Interviewer: The target is a dehydrogenase from Rothia: MGLRDFLQGRKDDAELGQGIWRRSHDRFNRGLDRFHQILEKLPRDETFELLIPEANALADLLPRVRSVAVQAQILAPSEGTDIPYSPKGYYSDLNRSLSRAGNAVALCAEALAMTRCAGNCRLECNRKLAVSRRVQTVIEHIDAAEAVLAQAQRAAAEPAALAD

The starting minibinder is: QEYPAGLSEEDAEAMIRRARENGEDPRDVARLIEEIGFDEEVKEFLAREFARAYGLPPEELYAPYREFFARLA

Folding the sequences together gives this model.
């Protein structure tokens, strides 16, 4: 473990805690790391070049996932396995959306690893197409998570009933 | 009747179909599934579906990994 990794771990502990929001972030990051590891093993051919934009699009989503998890940890701190309570179920919905995003990244990695190209992909690349479809699904789940977070933040910002 | 964590029936069926068409060893697919970031509910579900599709006991595709890591903990 290098110094940078140690300091990042301390920042993660402080910002994400060690509960469900940390776990959601770390699962997404793990799927992203696995996608990149699989991509790095591919031959440096036309297929590889077509996949670079998809890899960049996925990597750019990590800051969005981290932002959601950090804000969720501020709003509803978690240090265990239980989902924090909310009357409208916002934190359950948020956790579900983040879990769906992480599973969708894992589907990207599966598509990358398992989709075969029958030779040269110069005209149409099945692997690139399969990955691209999954990347759009990841984006949709992150969009949903951000929307649920906004709803939860608005609810938390509303004044309590005027009676105590 | 619902698939776990938003995993669509189409996605699960496509994964199985792709593995079978490629002639993949289901143990290699299980190893990939364990490593690529699915949550535990999805990993268990996929292991059961792959075991069913390949005519294997589910324990070959899921429980050995959990038993191995549990013994190391």
């Amino acid at each position: 473990m290098g110094l940078r990794d140690f300091l990042q771990g301390r920042k993660d502990d402080a910002e994400l805690g060690q509960g469900i929001w940390r776990r959601s972030h770390d699962r997404f990051n793990r799927g992203l790391d696995r996608f990149h590891q699989i991509l790095e093993k591919l031959p440096r051919d036309e297929t590889f070049e077509l996949l670079i934009p998809e890899a960049n699009a996925l990597a750019d989503l990590l800051p969005r996932v981290r932002s959601v998890a950090v804000q969720a940890q501020i709003l509803a701190p978690s240090e265990g396995t239980d989902i924090p309570y909310s009357p409208k179920g916002y934190y359950s919905d948020l956790n579900r959306s983040l879990s769906r995003a992480g599973n969708a990244v894992a589907l990207c990695a599966e598509a990358l690893a398992m989709t075969r190209c029958a030779g040269n992909c110069r005209l149409e690349c099945n692997r690139k197409l399969a990955v691209s479809r999954r990347v759009q699904t990841v984006i949709e789940h992150i969009d949903a998570a951000e929307a649920v977070l906004a709803q939860a933040q608005r609810a938390a910002a509303e004044p309590a009933a005027l009676a105590d | 009747q619902e698939y776990p964590a938003g995993l669509s029936e189409e996605d699960a069926e496509a994964m199985i179909r792709r593995a079978r068409e490629n002639g993949e060893d289901p143990r290699d697919v299980a190893r990939l599934i364990e490593e690529i970031g699915f949550d535990e509910e999805v990993k268990e579900f996929l292991a059961r579906e792959f075991a069913r599709a390949y005519g294997l006991p589910p324990e070959e595709l899921y429980a050995p990994y959990r038993e191995f890591f549990a013994r190391l903990a």

Designer: Every structure and every verdict on binding here comes from prediction, not measurement.

Interviewer: The first change is E24V. The binder's loop residue E24 lies against target M114 and forms a salt bridge with R116. What happens?

Designer: The design ranks far lower, and the model cannot place it reliably. Valine has no charge to offer R116, which may be why.

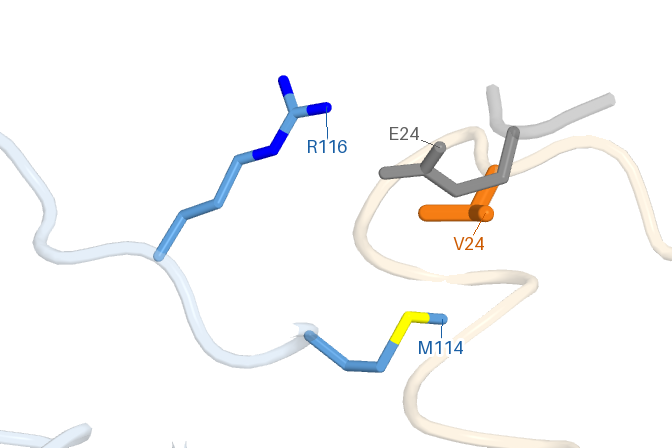
E24V near target M114 and R116, with the old side chain gray, the new one orange and target residues blue. These views use one predicted model apiece and draw its polar contacts as dashes; the text counts only contacts that most of the models share.

Interviewer: What about E35W? In the binder's second helix, E35 makes a backbone hydrogen bond with target R34.

Designer: By the model, this is far more likely to bind, and it becomes the current lead. Tryptophan rests against target R34, Q37 and I38, with backbone hydrogen bonds to R30 and R34, while binder V42 reaches target N103. The broad ring probably covers surface that glutamate leaves exposed.

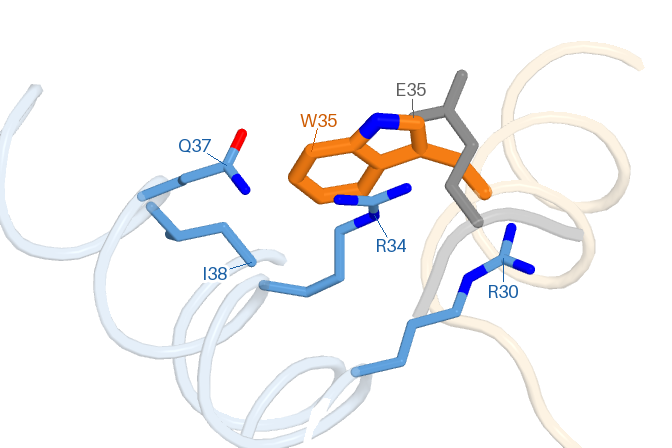
E35W with target R30, R34, Q37 and I38.

Interviewer: And W35Q, replacing that ring against target R34, Q37 and I38?

Designer: It ranks far below the current lead. Glutamine keeps only the backbone bond to R34, supporting the idea that the ring's packing matters.

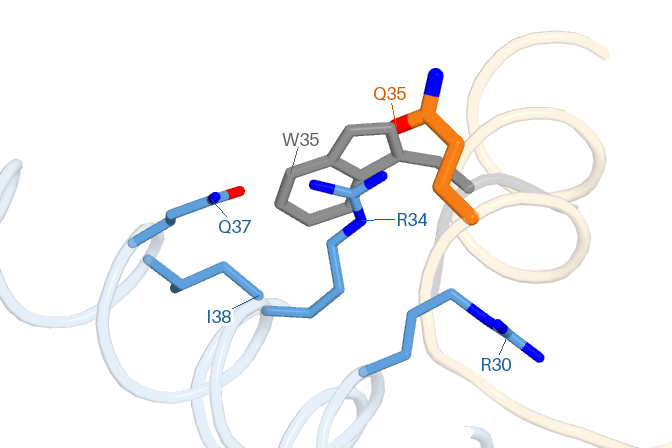
W35Q with target R30, R34, Q37 and I38.

Interviewer: In the binder's first helix, M15 touches target L107 and E110. How does M15G fare?

Designer: Binding is predicted to be much less likely. Glycine only grazes E110. It removes nonpolar packing and may also loosen the helix.

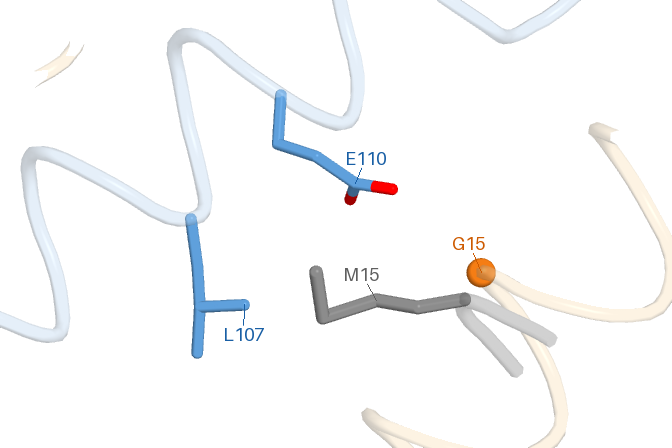
M15G with target L107 and E110.

Interviewer: Binder R18 forms a salt bridge with target E110, touches M114 and T115, and sits near the like-charged R134. What does R18F do?

Designer: The ranking falls steeply, with no dependable arrangement of the complex. Losing the salt bridge presumably outweighs any relief from repulsion.

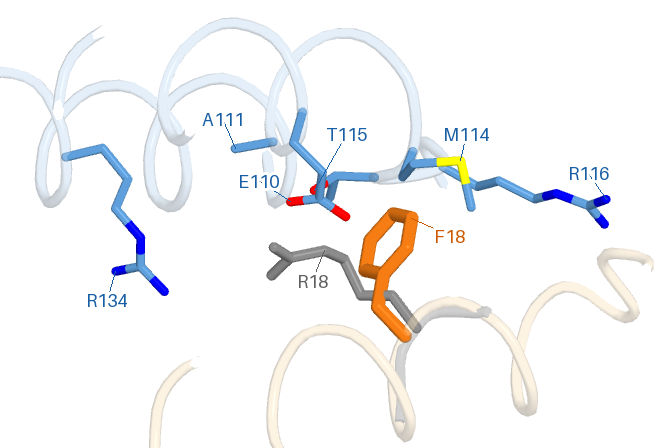
R18F laid onto the earlier pose, near target E110, M114, T115 and R134.

Interviewer: Next is F38I, in a binder loop where phenylalanine meets target N103, A106 and L107.

Designer: That ranks far lower. Isoleucine holds only L107. Binder L32 gains target E110, but binder L7 and D11 lose their packing with L107, and V42 leaves N103. A shorter, branched side chain seems unable to fill the ring's space.

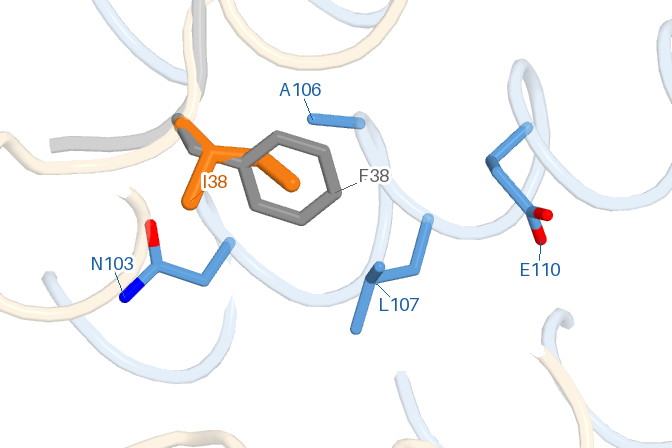
F38I with target N103, A106, L107 and E110.

Interviewer: V29, in the binder's second helix, just brushes target M114. What about V29G?

Designer: The model makes it much less likely to bind. Glycine has no consistent target contact, and the binder shifts: its E24 loses target R116, and its L32 loses A113 and M114. Valine may support the helix that positions these neighbors.

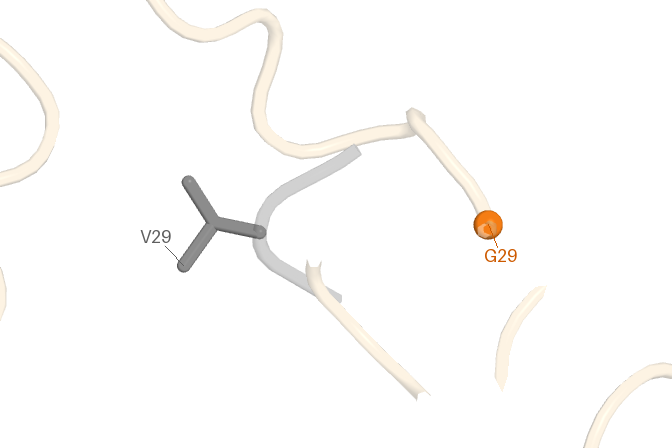
V29G, with the old binder laid onto the new pose.

Interviewer: D11, in the binder's first helix, touches target L107 and forms a salt bridge with R134. How does D11E compare?

Designer: It ranks higher, so the current lead is now E35W+D11E. Glutamate keeps both interactions, though it approaches the like-charged target E110, and binder V42 loses target N103. Extra reach might improve the salt bridge, but the contacts don't clearly explain the gain.

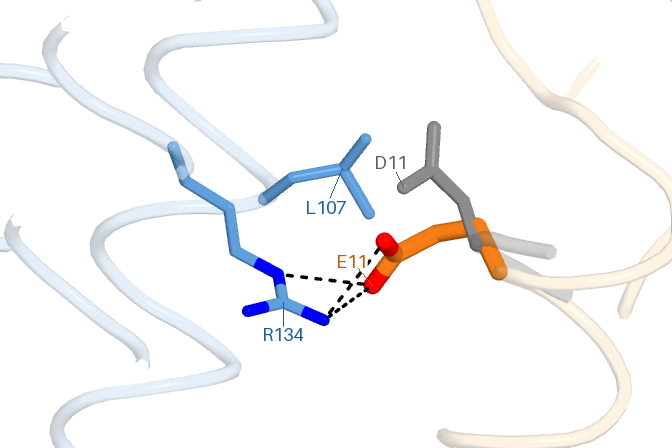
D11E with target L107 and R134.

Interviewer: Then E11L, exchanging that partner of target L107 and R134 for leucine?

Designer: It drops far down the ranking, and its placement is uncertain. Leucine could suit L107 but cannot pair with R134, so the charge appears important.

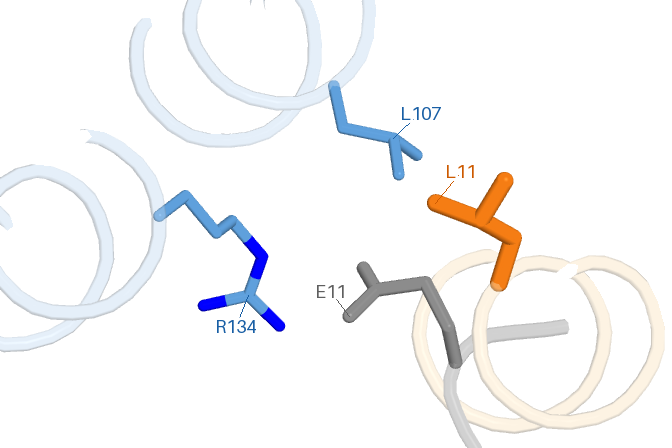
E11L laid onto the earlier pose, near target L107 and R134.

Interviewer: What about R18P, at the binder arginine that contacts target E110, M114 and T115?

Designer: This is far less likely to bind, by the model. Proline makes no lasting target contact, binder E11 loses its bridge to target R134, and binder A5 loses its backbone bond to target N103. Besides removing the charge, proline probably distorts the helix.

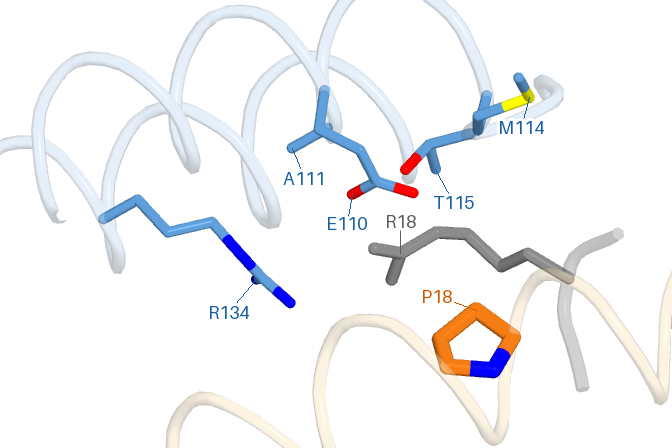
R18P with target E110, M114, T115 and R134.

Interviewer: N22, in the binder's first helix, hydrogen-bonds to the backbone of target M114 and leans on R116. And N22D?

Designer: It ranks much lower. Aspartate gains a salt bridge with R116 but loses the backbone bond. Asparagine's amide can donate a hydrogen bond where aspartate cannot, and that seems to be worth more here.

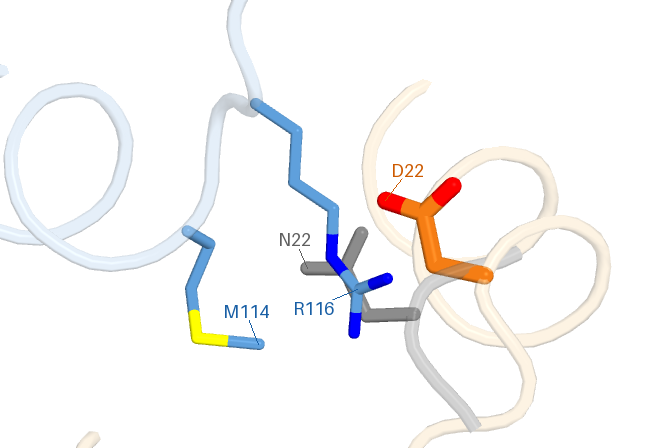
N22D with target M114 and R116.

Interviewer: The binder's loop residue D39 touches target R27 and hydrogen-bonds with N103. What follows from D39H?

Designer: Predicted binding becomes far less likely, and no trustworthy pose emerges. A small acid plausibly fits beside that arginine and asparagine better than a bulkier, mostly neutral ring.

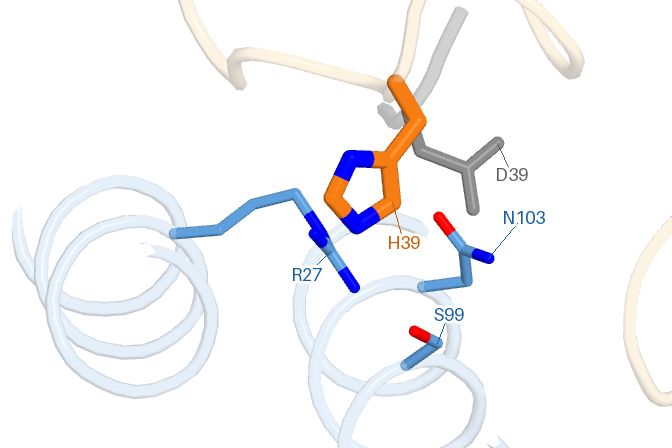
D39H laid onto the earlier pose, near target R27, S99 and N103.

Interviewer: R18Y puts tyrosine where the binder's arginine pairs with target E110 and lies along M114 and T115. The result?

Designer: A far lower ranking, without a reliable docking position. Tyrosine's hydroxyl apparently cannot stand in for the positive charge, which phenylalanine and proline also lack.

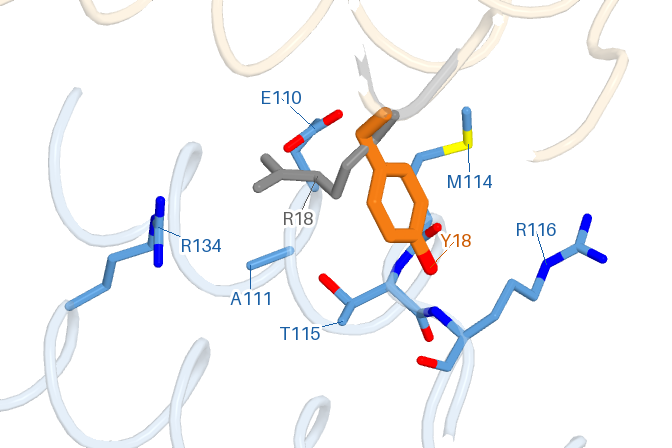
R18Y laid onto the earlier pose, near target E110, M114, T115 and R134.

Interviewer: G6, in a binder loop, makes only glancing contact with target R100 and L107. How about G6E?

Designer: It ranks lower. Glutamate settles against target R100 and N103, but binder A5 loses its backbone bond to N103. Glycine's flexibility may allow the loop shape that bond needs.

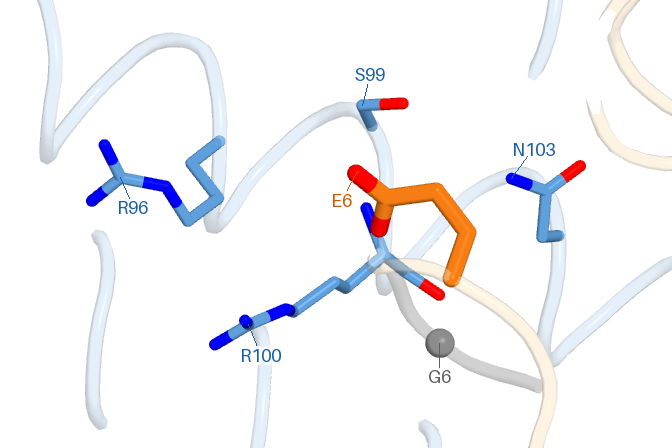
G6E with target R96, S99, R100 and N103.

Interviewer: I36, in the binder's second helix, sits against target A106, A109 and E110. What does I36V do?

Designer: The ranking is essentially unchanged, and the current lead keeps isoleucine. Valine still meets both alanines, while binder L32 picks up target E110, perhaps compensating for the shorter side chain.

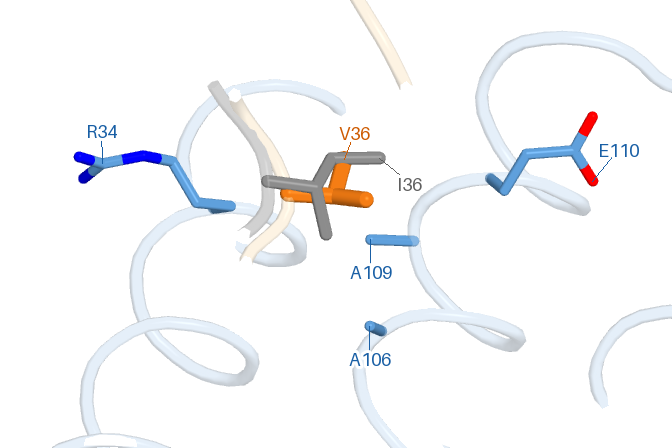
I36V with target R34, A106, A109 and E110.

Interviewer: And E24M, at the binder glutamate that touches target M114 and pairs with R116?

Designer: The model finds it much less likely to bind. Methionine keeps the M114 contact but not the salt bridge. Together with E24V, this suggests that nonpolar contact cannot replace the charge.

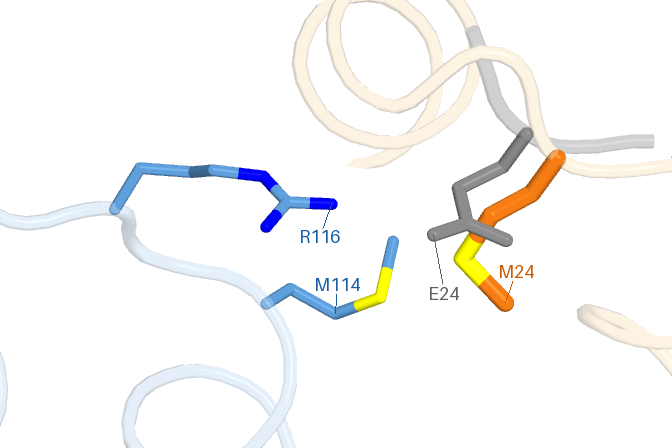
E24M with target M114 and R116.

Interviewer: A19, in the binder's first helix, scarcely reaches target M114. What happens with A19L?

Designer: It ranks far lower. Leucine now presses on M114, but binder N22 loses target R116, and the binder's hydrogen bonds around target S99, R100 and N103 rearrange. The added bulk may nudge the binder out of its fit.

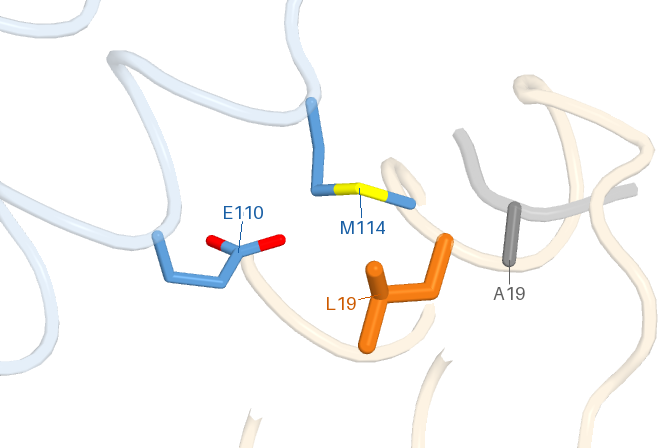
A19L with target E110 and M114.

Interviewer: Which design is best overall?

Designer: E35W+D11E, which ranks far above the start and has a confidently predicted interface: QEYPAGLSEEEAEAMIRRARENGEDPRDVARLIEWIGFDEEVKEFLAREFARAYGLPPEELYAPYREFFARLA

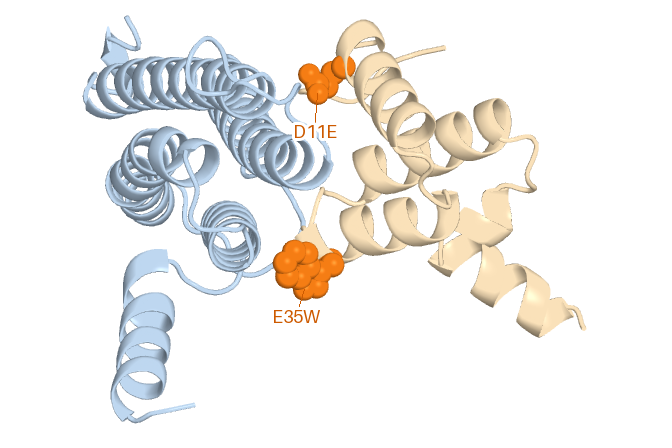
The final complex, with the target pale blue, the binder pale orange and the changed side chains E11 and W35 as orange spheres.

Interviewer: So what does this target want from a binder?

Designer: The predictions favor nonpolar cover along the target helix from A106 to M114, supplied by binder L7, M15, L32, I36 and F38. Position 38 prefers its aromatic ring, while 36 tolerates valine. Tryptophan at 35 extends the cover to target R34, Q37 and I38.

Around that patch, they favor matched polar partners: glutamate at binder position 11 for target R134, arginine at 18 for E110, and glutamate at 24 for R116. Binder N22 offers a donor to the backbone of target M114, and binder D39 suits target R27 and N103.

They disfavor trading those charges for uncharged side chains, putting glycine or proline at the helical positions tried, and enlarging binder G6 or A19. A new contact, even a salt bridge, can come with a lower ranking when an existing interaction is lost.